The target is a DUF2170 domain-containing protein from Gammaproteobacteria.

Target sequence: MSQHTCWSPFMLNTPQTQNSLRDYAIRLSQARTPQGYTFECQHIEGETEVLQIDIVGTPSFPIFMTQTETQILCITYLWTEADIKAGKREEMLEMMLETSIAIPLSAYGRTGEHYVLFGSLSVQSSLEKIIEEIVTLNDNTFDVVTAMEDYIN

Starting minibinder: GLSEEQVDNSSERSLFVAETMASLLRKSGSKYSKTKLEGMGKLAFSKMKREIKKGNDVAKPYFDAVKNLAEENGIDVEKLL

Predicted complex (target, then binder):
Amino acid sequence: MSQHTCWSPFMLNTPQTQNSLRDYAIRLSQARTPQGYTFECQHIEGETEVLQIDIVGTPSFPIFMTQTETQILCITYLWTEADIKAGKREEMLEMMLETSIAIPLSAYGRTGEHYVLFGSLSVQSSLEKIIEEIVTLNDNTFDVVTAMEDYIN
Amino acid sequence: GLSEEQVDNSSERSLFVAETMASLLRKSGSKYSKTKLEGMGKLAFSKMKREIKKGNDVAKPYFDAVKNLAEENGIDVEKLL
Repeated sequence: MSQHTCWSPFMLNTPQTQNSLRDYAIRLSQARTPQGYTFECQHIEGETEVLQIDIVGTPSFPIFMTQTETQILCITYLWTEADIKAGKREEMLEMMLETSIAIPLSAYGRTGEHYVLFGSLSVQSSLEKIIEEIVTLNDNTFDVVTAMEDYIN
Repeated sequence: GLSEEQVDNSSERSLFVAETMASLLRKSGSKYSKTKLEGMGKLAFSKMKREIKKGNDVAKPYFDAVKNLAEENGIDVEKLL
């Protein structure tokens, strides 16, 4: 831990300009939404650090947060290629593209064999904007899973 | 493209998008399958219900367009949920 903080004095001295996933986990765990929801956070170690976020107080999908140099990325997993009903893939993809603009603060994506819903924020975003993204992404995930259910086994 | 006035007004931009999508749906609806219309209806309805709970109706033009298109094809979107 301390070895990574010795690369640059400016990186050690700028708490206002940078937040880590650990800092987000602490702040989210202490936060409460206007609706009364709270958050439980779990670090997932690996080649890329990921924070799993679960919203408490409402039905929720696990949300996976990661951070690059410029953006915060929040993701929910929807289904896989194997889950698509035979003969339905082309229409499913067209519907996803056509309806994505109607989904606030989220967009469809595909990574490998997984379809996801995701949202991106600047690394400069306030905690309030991050919470709005997380809650909105959860709401959208329930909506899209329901909307797309007839394409999926 | 969009005028500078349309770009600078967030609430008007949201309504403009909803009305534009509604117009496009009305022009293209005869080629939509039942499965697609039902899914679009569920999405639009859930979104409208959530916005009404927030005290606004910015999603209504899109929902109405989807609902009308579905009804023209024998589908009652409100009964799907």

Every structure and every effect on binding described here comes from a computer model, not from a laboratory measurement.

What does S33H+G39N+M40I+R50N do to the starting binder?

Prediction: The design is inferior by the score. In the parent, S33 hydrogen-bonds to the target's E91, G39 and M40 lie by its M95, and R50 forms salt bridges with its D139 and D143. Asparagine cannot replace that positive charge, which may matter, but the model cannot place the mutant reliably and no mutation can be singled out.

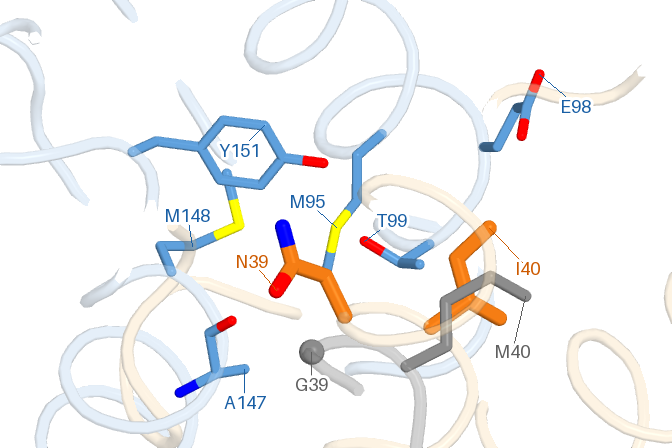
G39N and M40I near the target's M95 and A147, overlaid on the parent's pose, with old side chains gray, new ones orange and target residues blue. Each close-up shows one of several predicted models, with close polar atoms joined by dashes; only those that persist from model to model count as bonds in the text.

How does E38G+L43R fare?

Prediction: It ranks as inferior to the parent, and its position on the target is uncertain. Glycine removes a negative charge near the target's D150, but also tends to loosen a helix. Arginine puts a long, charged side chain where leucine rests against the target's T99 and D143. Either could be costly.

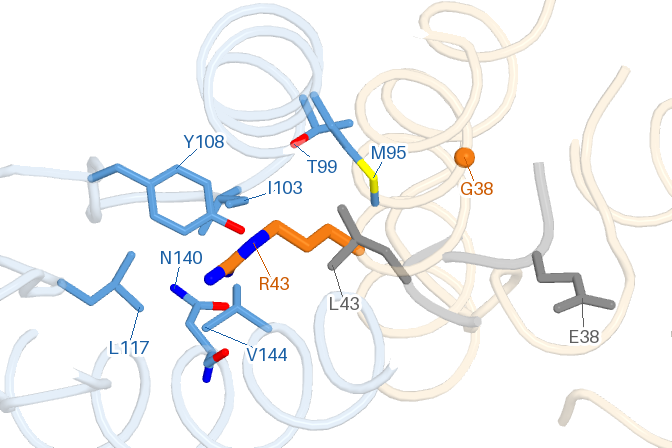
L43R and E38G on the parent's pose, with the target's M95, T99 and V144.

What happens with K42Y+Y62H?

Prediction: The score makes this pair inferior. The binder's K42 lies along the target's T146 and pairs with E149, while Y62, on the third helix, touches the target's A102. No dependable complex emerges, perhaps because tyrosine gives up the salt bridge and histidine offers less nonpolar surface.

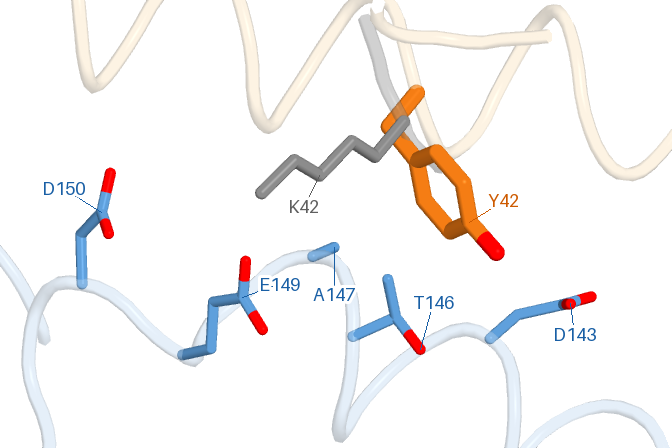
K42Y beside the target's T146, E149 and D150.

Where does T35I+E38Q+S46E+Y62F land?

Prediction: This design is inferior by the score, with no clear binding mode. The parent's T35 leans on the target's Y151 and S46 on its D143. Glutamine at 38 removes a like-charge pairing with the target's D150, but glutamate at 46 could create another with D143. The effects of T35I and the conservative Y62F cannot be separated from these.

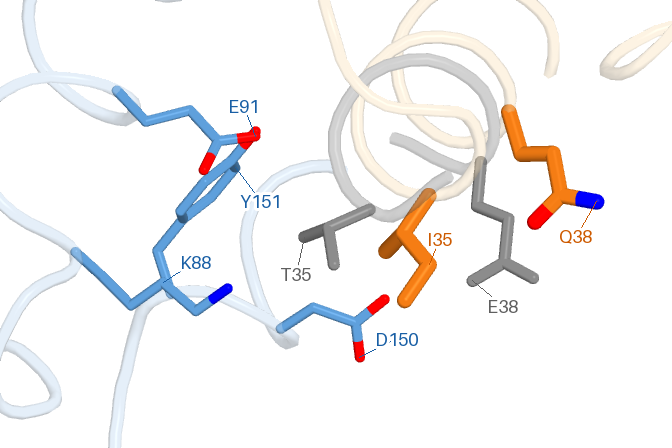
T35I and E38Q near the target's D150 and Y151.

What comes of S14A+Y32R?

Prediction: The design is superior by the score and becomes the parent. Neither new residue holds a steady target contact, and the old Y32 only grazed the target's E98. The gains lie elsewhere: binder V17 meets target P104, and binder K42 pairs with target D150. Alanine may steady the first helix and arginine may suit the acidic surroundings, though the contacts do not establish either.

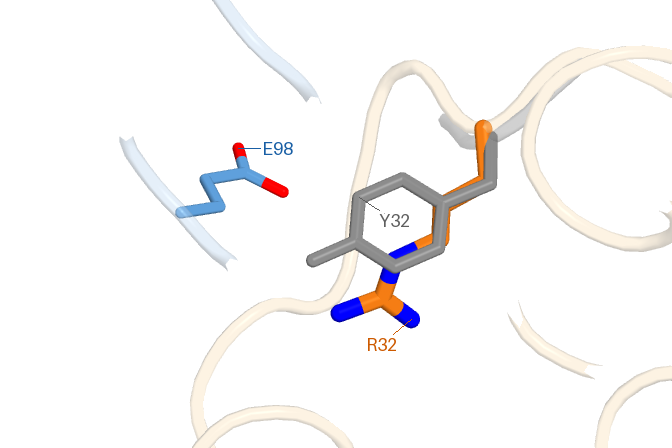
Y32R with the target's E98.

How does K36R+S46R compare?

Prediction: It is far inferior by the score, and the model finds no trustworthy placement. The parent's K36 bridges the target's E94 and E98 while lying against M95, and its small S46 sits against the target's D143. Arginines look attractive beside these acids, but their bulk may not fit at one or both sites.

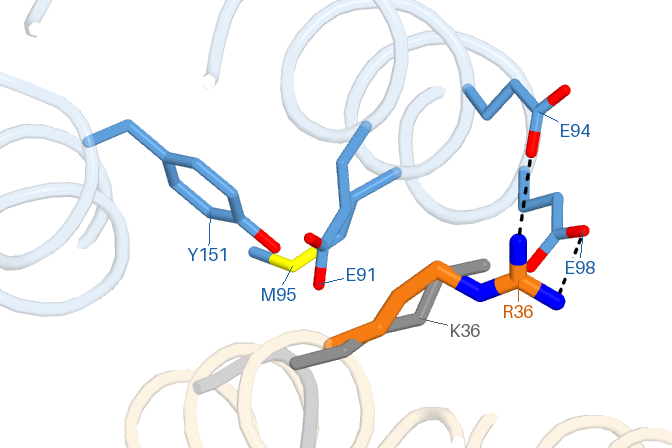
K36R among the target's E94, M95 and E98.

What is the effect of K36E+L43E+S46T+R50M?

Prediction: The result is far inferior to the parent, with an unresolved pose. K36E reverses a charge facing the target's E94 and E98, and R50M removes the partner of its D139 and D143. L43E brings an acid to the patch around T99, D143 and A147, next to the milder S46T. Repulsion from an acidic surface is a plausible cause.

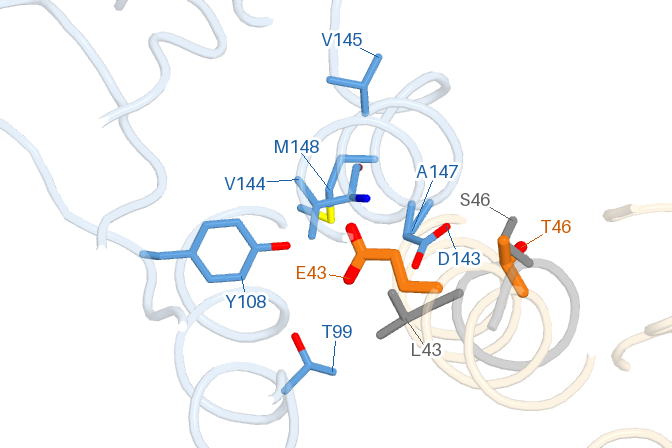
L43E and S46T on the parent's pose, near the target's T99, D143 and A147.

And E38R+L43K+S46D+R50F?

Prediction: By the score, this too is far inferior, and it has no reliable docking. Arginine at 38 could complement the target's D150. However, L43K charges a nonpolar contact, S46D puts an acid beside the target's D143, and R50F abandons the salt bridges, which may together outweigh any benefit.

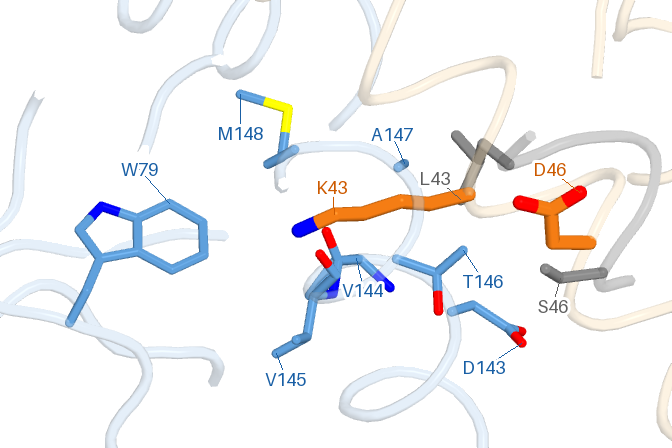
L43K and S46D on the parent's pose, near the target's D143, T146 and A147.

What does K36Y+E38D change?

Prediction: The pair is superior by the score and is carried forward. Tyrosine trades the lysine's salt bridges for contact with the target's E91, E94 and M95 and a hydrogen bond to E98. The shorter D38 no longer sits steadily near the target's D150. Binder R32 now pairs with target E94, while binder L24 and K47 reach target E98 and P104. Broader packing and less repulsion could both contribute.

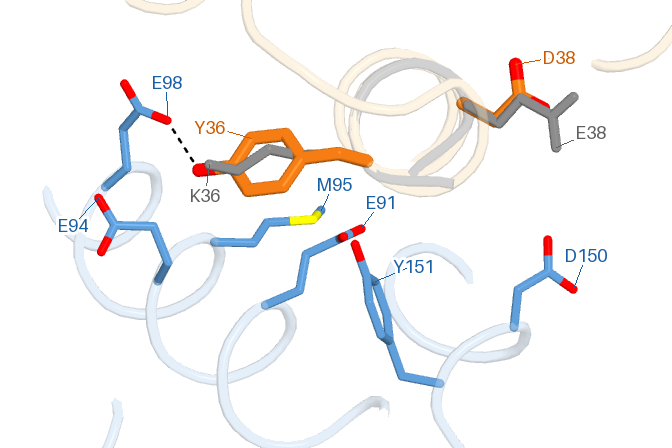
K36Y and E38D with the target's E94, M95, E98 and D150.

How does the new parent respond to K31E+Y36K?

Prediction: The mutant is far inferior by the score, and its pose is in doubt. It gives up the ring that lies over the target's E91, E94 and M95, although lysine worked at 36 in earlier parents. The binder's K31 has no steady contact, but making it negative may be unfavorable near such an acidic target.

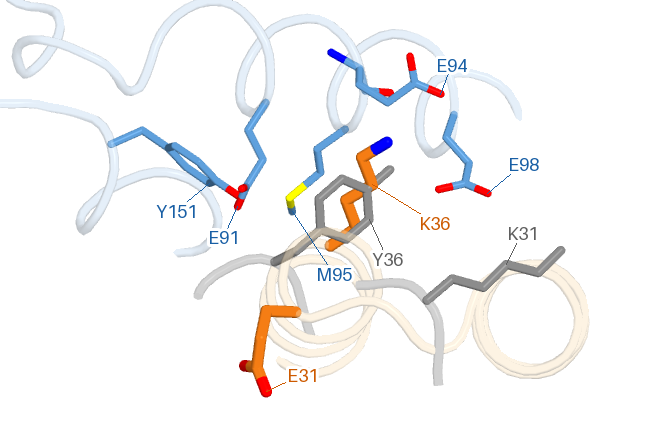
Y36K and K31E on the parent's pose, with the target's E91, E94, M95 and E98.

What about S33R+R50K?

Prediction: The score rates it far inferior. S33R replaces a small hydrogen-bond partner of the target's E91 with a much larger one. R50K keeps the charge facing the target's D139 and D143, but loses arginine's broad, forked tip. With no credible complex to inspect, either change may be responsible.

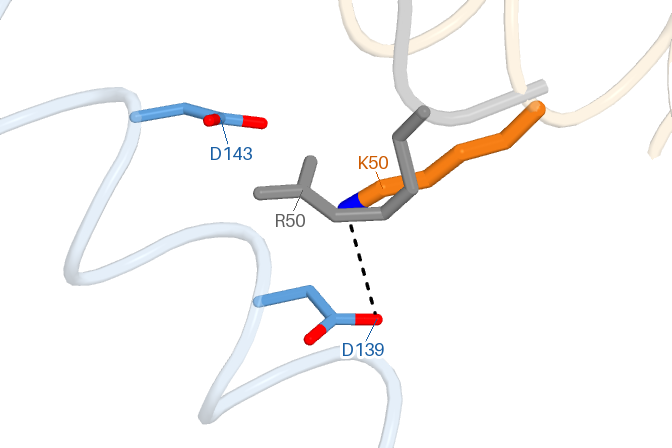
R50K opposite the target's D139 and D143.

How does R32K+G39N turn out?

Prediction: It is far inferior to the parent. K32 keeps the salt bridges to the target's E94 and E98. Where glycine made only glancing contact, N39 presses against the target's M95, A147 and Y151 and hydrogen-bonds to the A147 backbone. Binder K54 gains a salt bridge to target D139, while binder K42 loses its packing with T146. Crowding at 39 is possible, but the contacts do not readily explain so large a drop.

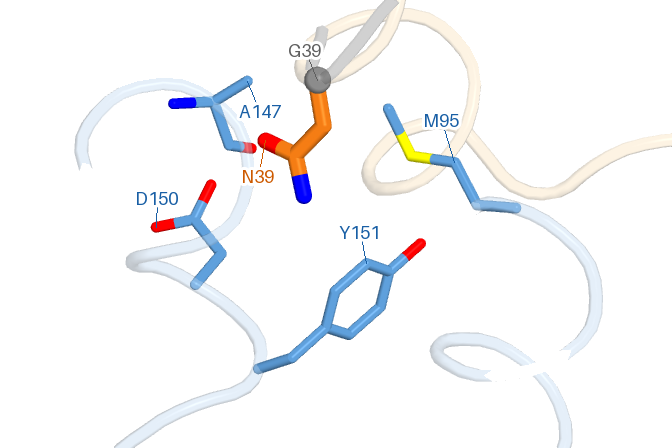
G39N among the target's M95, A147 and Y151.

What follows from T35D+R50N?

Prediction: This design is far inferior by the score. D35 leaves the threonine's contact with the target's Y151 and finds a salt bridge with its K88, but both D35 and the binder's D38 now sit near the target's D150. N50 manages a hydrogen bond to the target's D143 in place of arginine's salt bridges. Clustered acids and lost charge pairing probably outweigh the new bridge.

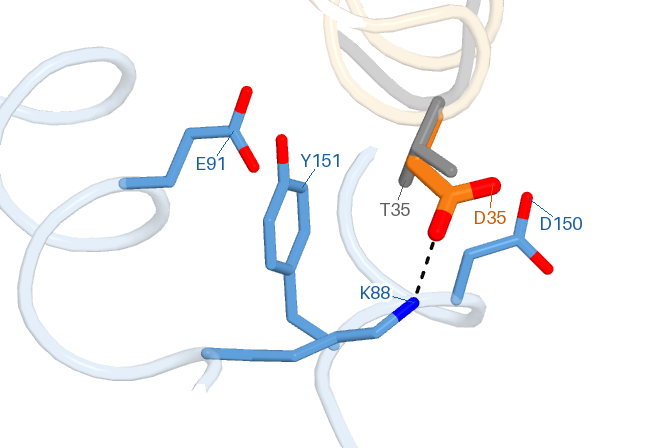
T35D near the target's K88, D150 and Y151.

What does L24N+L25Y+S33D+Y36K produce?

Prediction: The design is far superior by the score and takes over as the parent. K36 again bridges the target's E94 and E98 and lies against M95. N24 gives up leucine's contact with the target's E98 and T99, D33 drops the hydrogen bond to E91, and position 25 still has no steady contact.

The pose also shifts. The binder's L2 and S10 replace R13 and V17 against the target's P104, while R13 exchanges its salt bridge with E132 for a hydrogen bond to the I101 backbone. The gain may come from this reseating. Since Y36K also appeared in a far inferior design, its value seems to depend on the accompanying mutations.

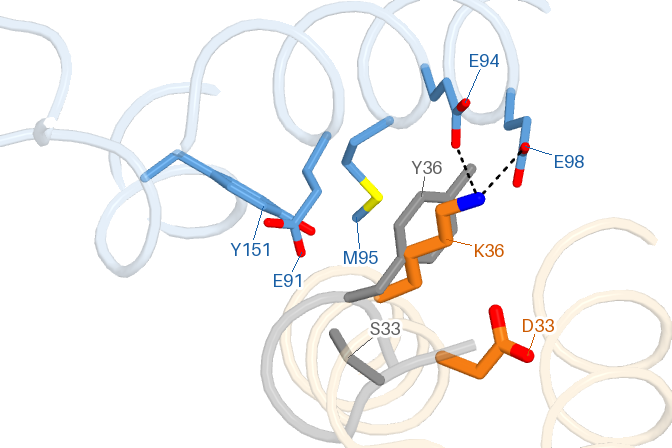
Y36K and S33D with the target's E91, E94, M95 and E98.

What happens when A14S+R32Y restores these starting residues?

Prediction: The reversal is far inferior by the score. Y32 touches and hydrogen-bonds to the target's E98, but loses arginine's salt bridge to E94, and S14 loses a faint contact with A102. The binder moves, bringing its D33 near the target's E91 and undoing the new contacts of L2, S10 and R13. Binder V17 and M40 pick up target A102 and M95, apparently without compensating.

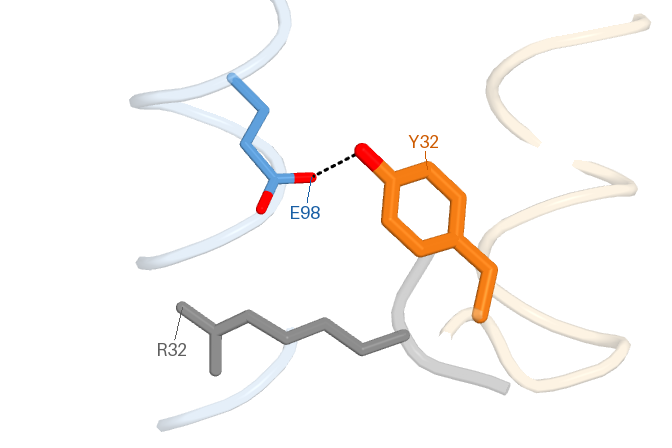
R32Y beside the target's E98, with the old binder overlaid on the new pose.

How does Q6F+R13G+M21K+R50A perform?

Prediction: It comes out far inferior, with no settled placement. Each mutation replaces a contacting residue: Q6 hydrogen-bonds to the target's E132, R13 holds its I101, M21 lies against M95, and R50 grips D139 and D143. Losing these polar bonds while charging a nonpolar contact could undermine both helices.

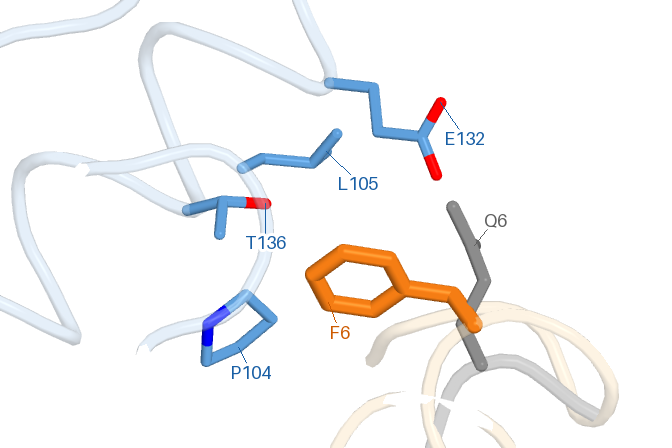
Q6F near the target's P104, E132 and T136.

What is the outcome of A14V+L43K?

Prediction: The score finds it far inferior, and the complex is poorly defined. Valine adds a branched, less helix-friendly side chain where alanine just brushes the target's A102. Lysine replaces the leucine resting on the target's A147. Every charged replacement at 43 has accompanied a loss, suggesting that this site prefers a nonpolar residue.

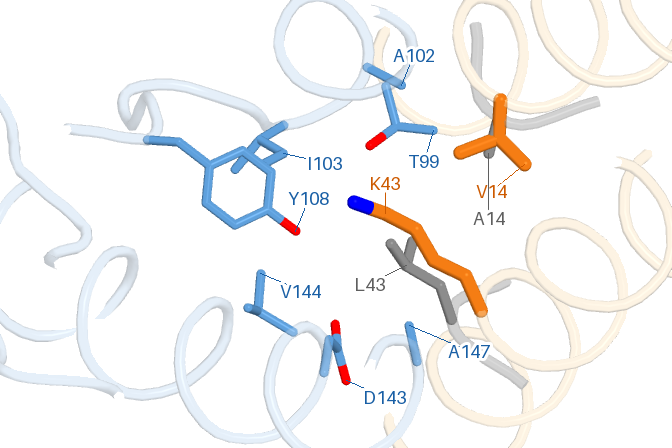
L43K and A14V with the target's T99, A102 and A147.

Where does R32V+K47I stand?

Prediction: It is far inferior by the score and cannot be docked with confidence. Valine removes the arginine that lies on the target's E91 and pairs with E94. K47 only skims the target's A102, P104 and D143, but its charge may still help. Both replacements are also branched near the backbone, which helices tend to dislike.

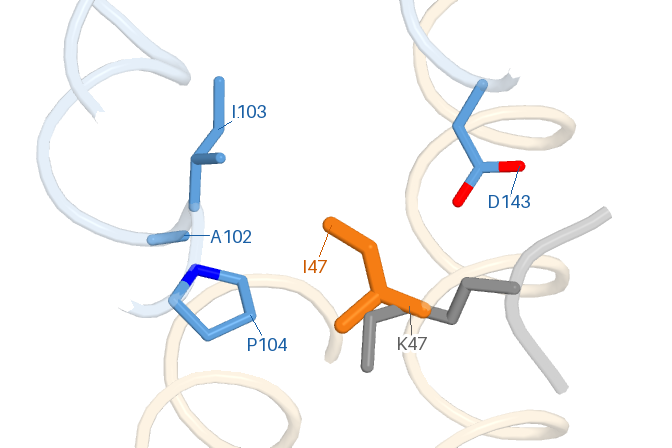
K47I near the target's A102, P104 and D143.

The best design overall comes from L24N+L25Y+S33D+Y36K. It differs from the start by S14A+L24N+L25Y+Y32R+S33D+E38D, is far superior to it by the score, and has a confidently predicted interface.

Final sequence: GLSEEQVDNSSERALFVAETMASNYRKSGSKRDKTKLDGMGKLAFSKMKREIKKGNDVAKPYFDAVKNLAEENGIDVEKLL

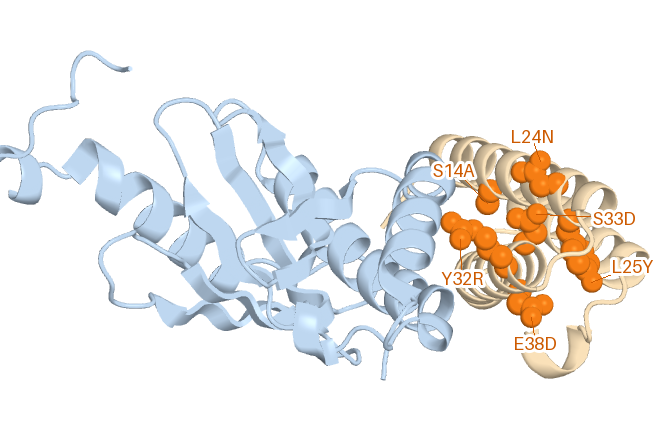
The final complex, with the target pale blue, the binder pale orange and side chains that differ from the start as orange spheres.

For this target, the predictions favor a second helix that presents positive charges to the acidic surface. The binder's R32 and K36 serve the target's E94 and E98, K42 meets E149, and R50 and K54 cover D139 and D143. Tyrosine can also work at 36, while every design replacing R50 is inferior.

Between these charges, the models favor small or uncharged side chains: T35 against the target's Y151, glycine at 39, L43 against A147 and S46 bonded to D143. The binder's first helix adds nonpolar contact, with F16 and V17 on the target's I101 and M21 on M95, plus hydrogen bonds from Q6 and R13. L2 and S10 flank the target's P104.

The predictions argue against charge at 43, larger residues at 39 or 46, and extra acids facing the target's D143 or D150, although the binder's D38 and E51 still sit near like charges in the best design. Because the mutations always came in groups, these preferences remain inferences about single positions.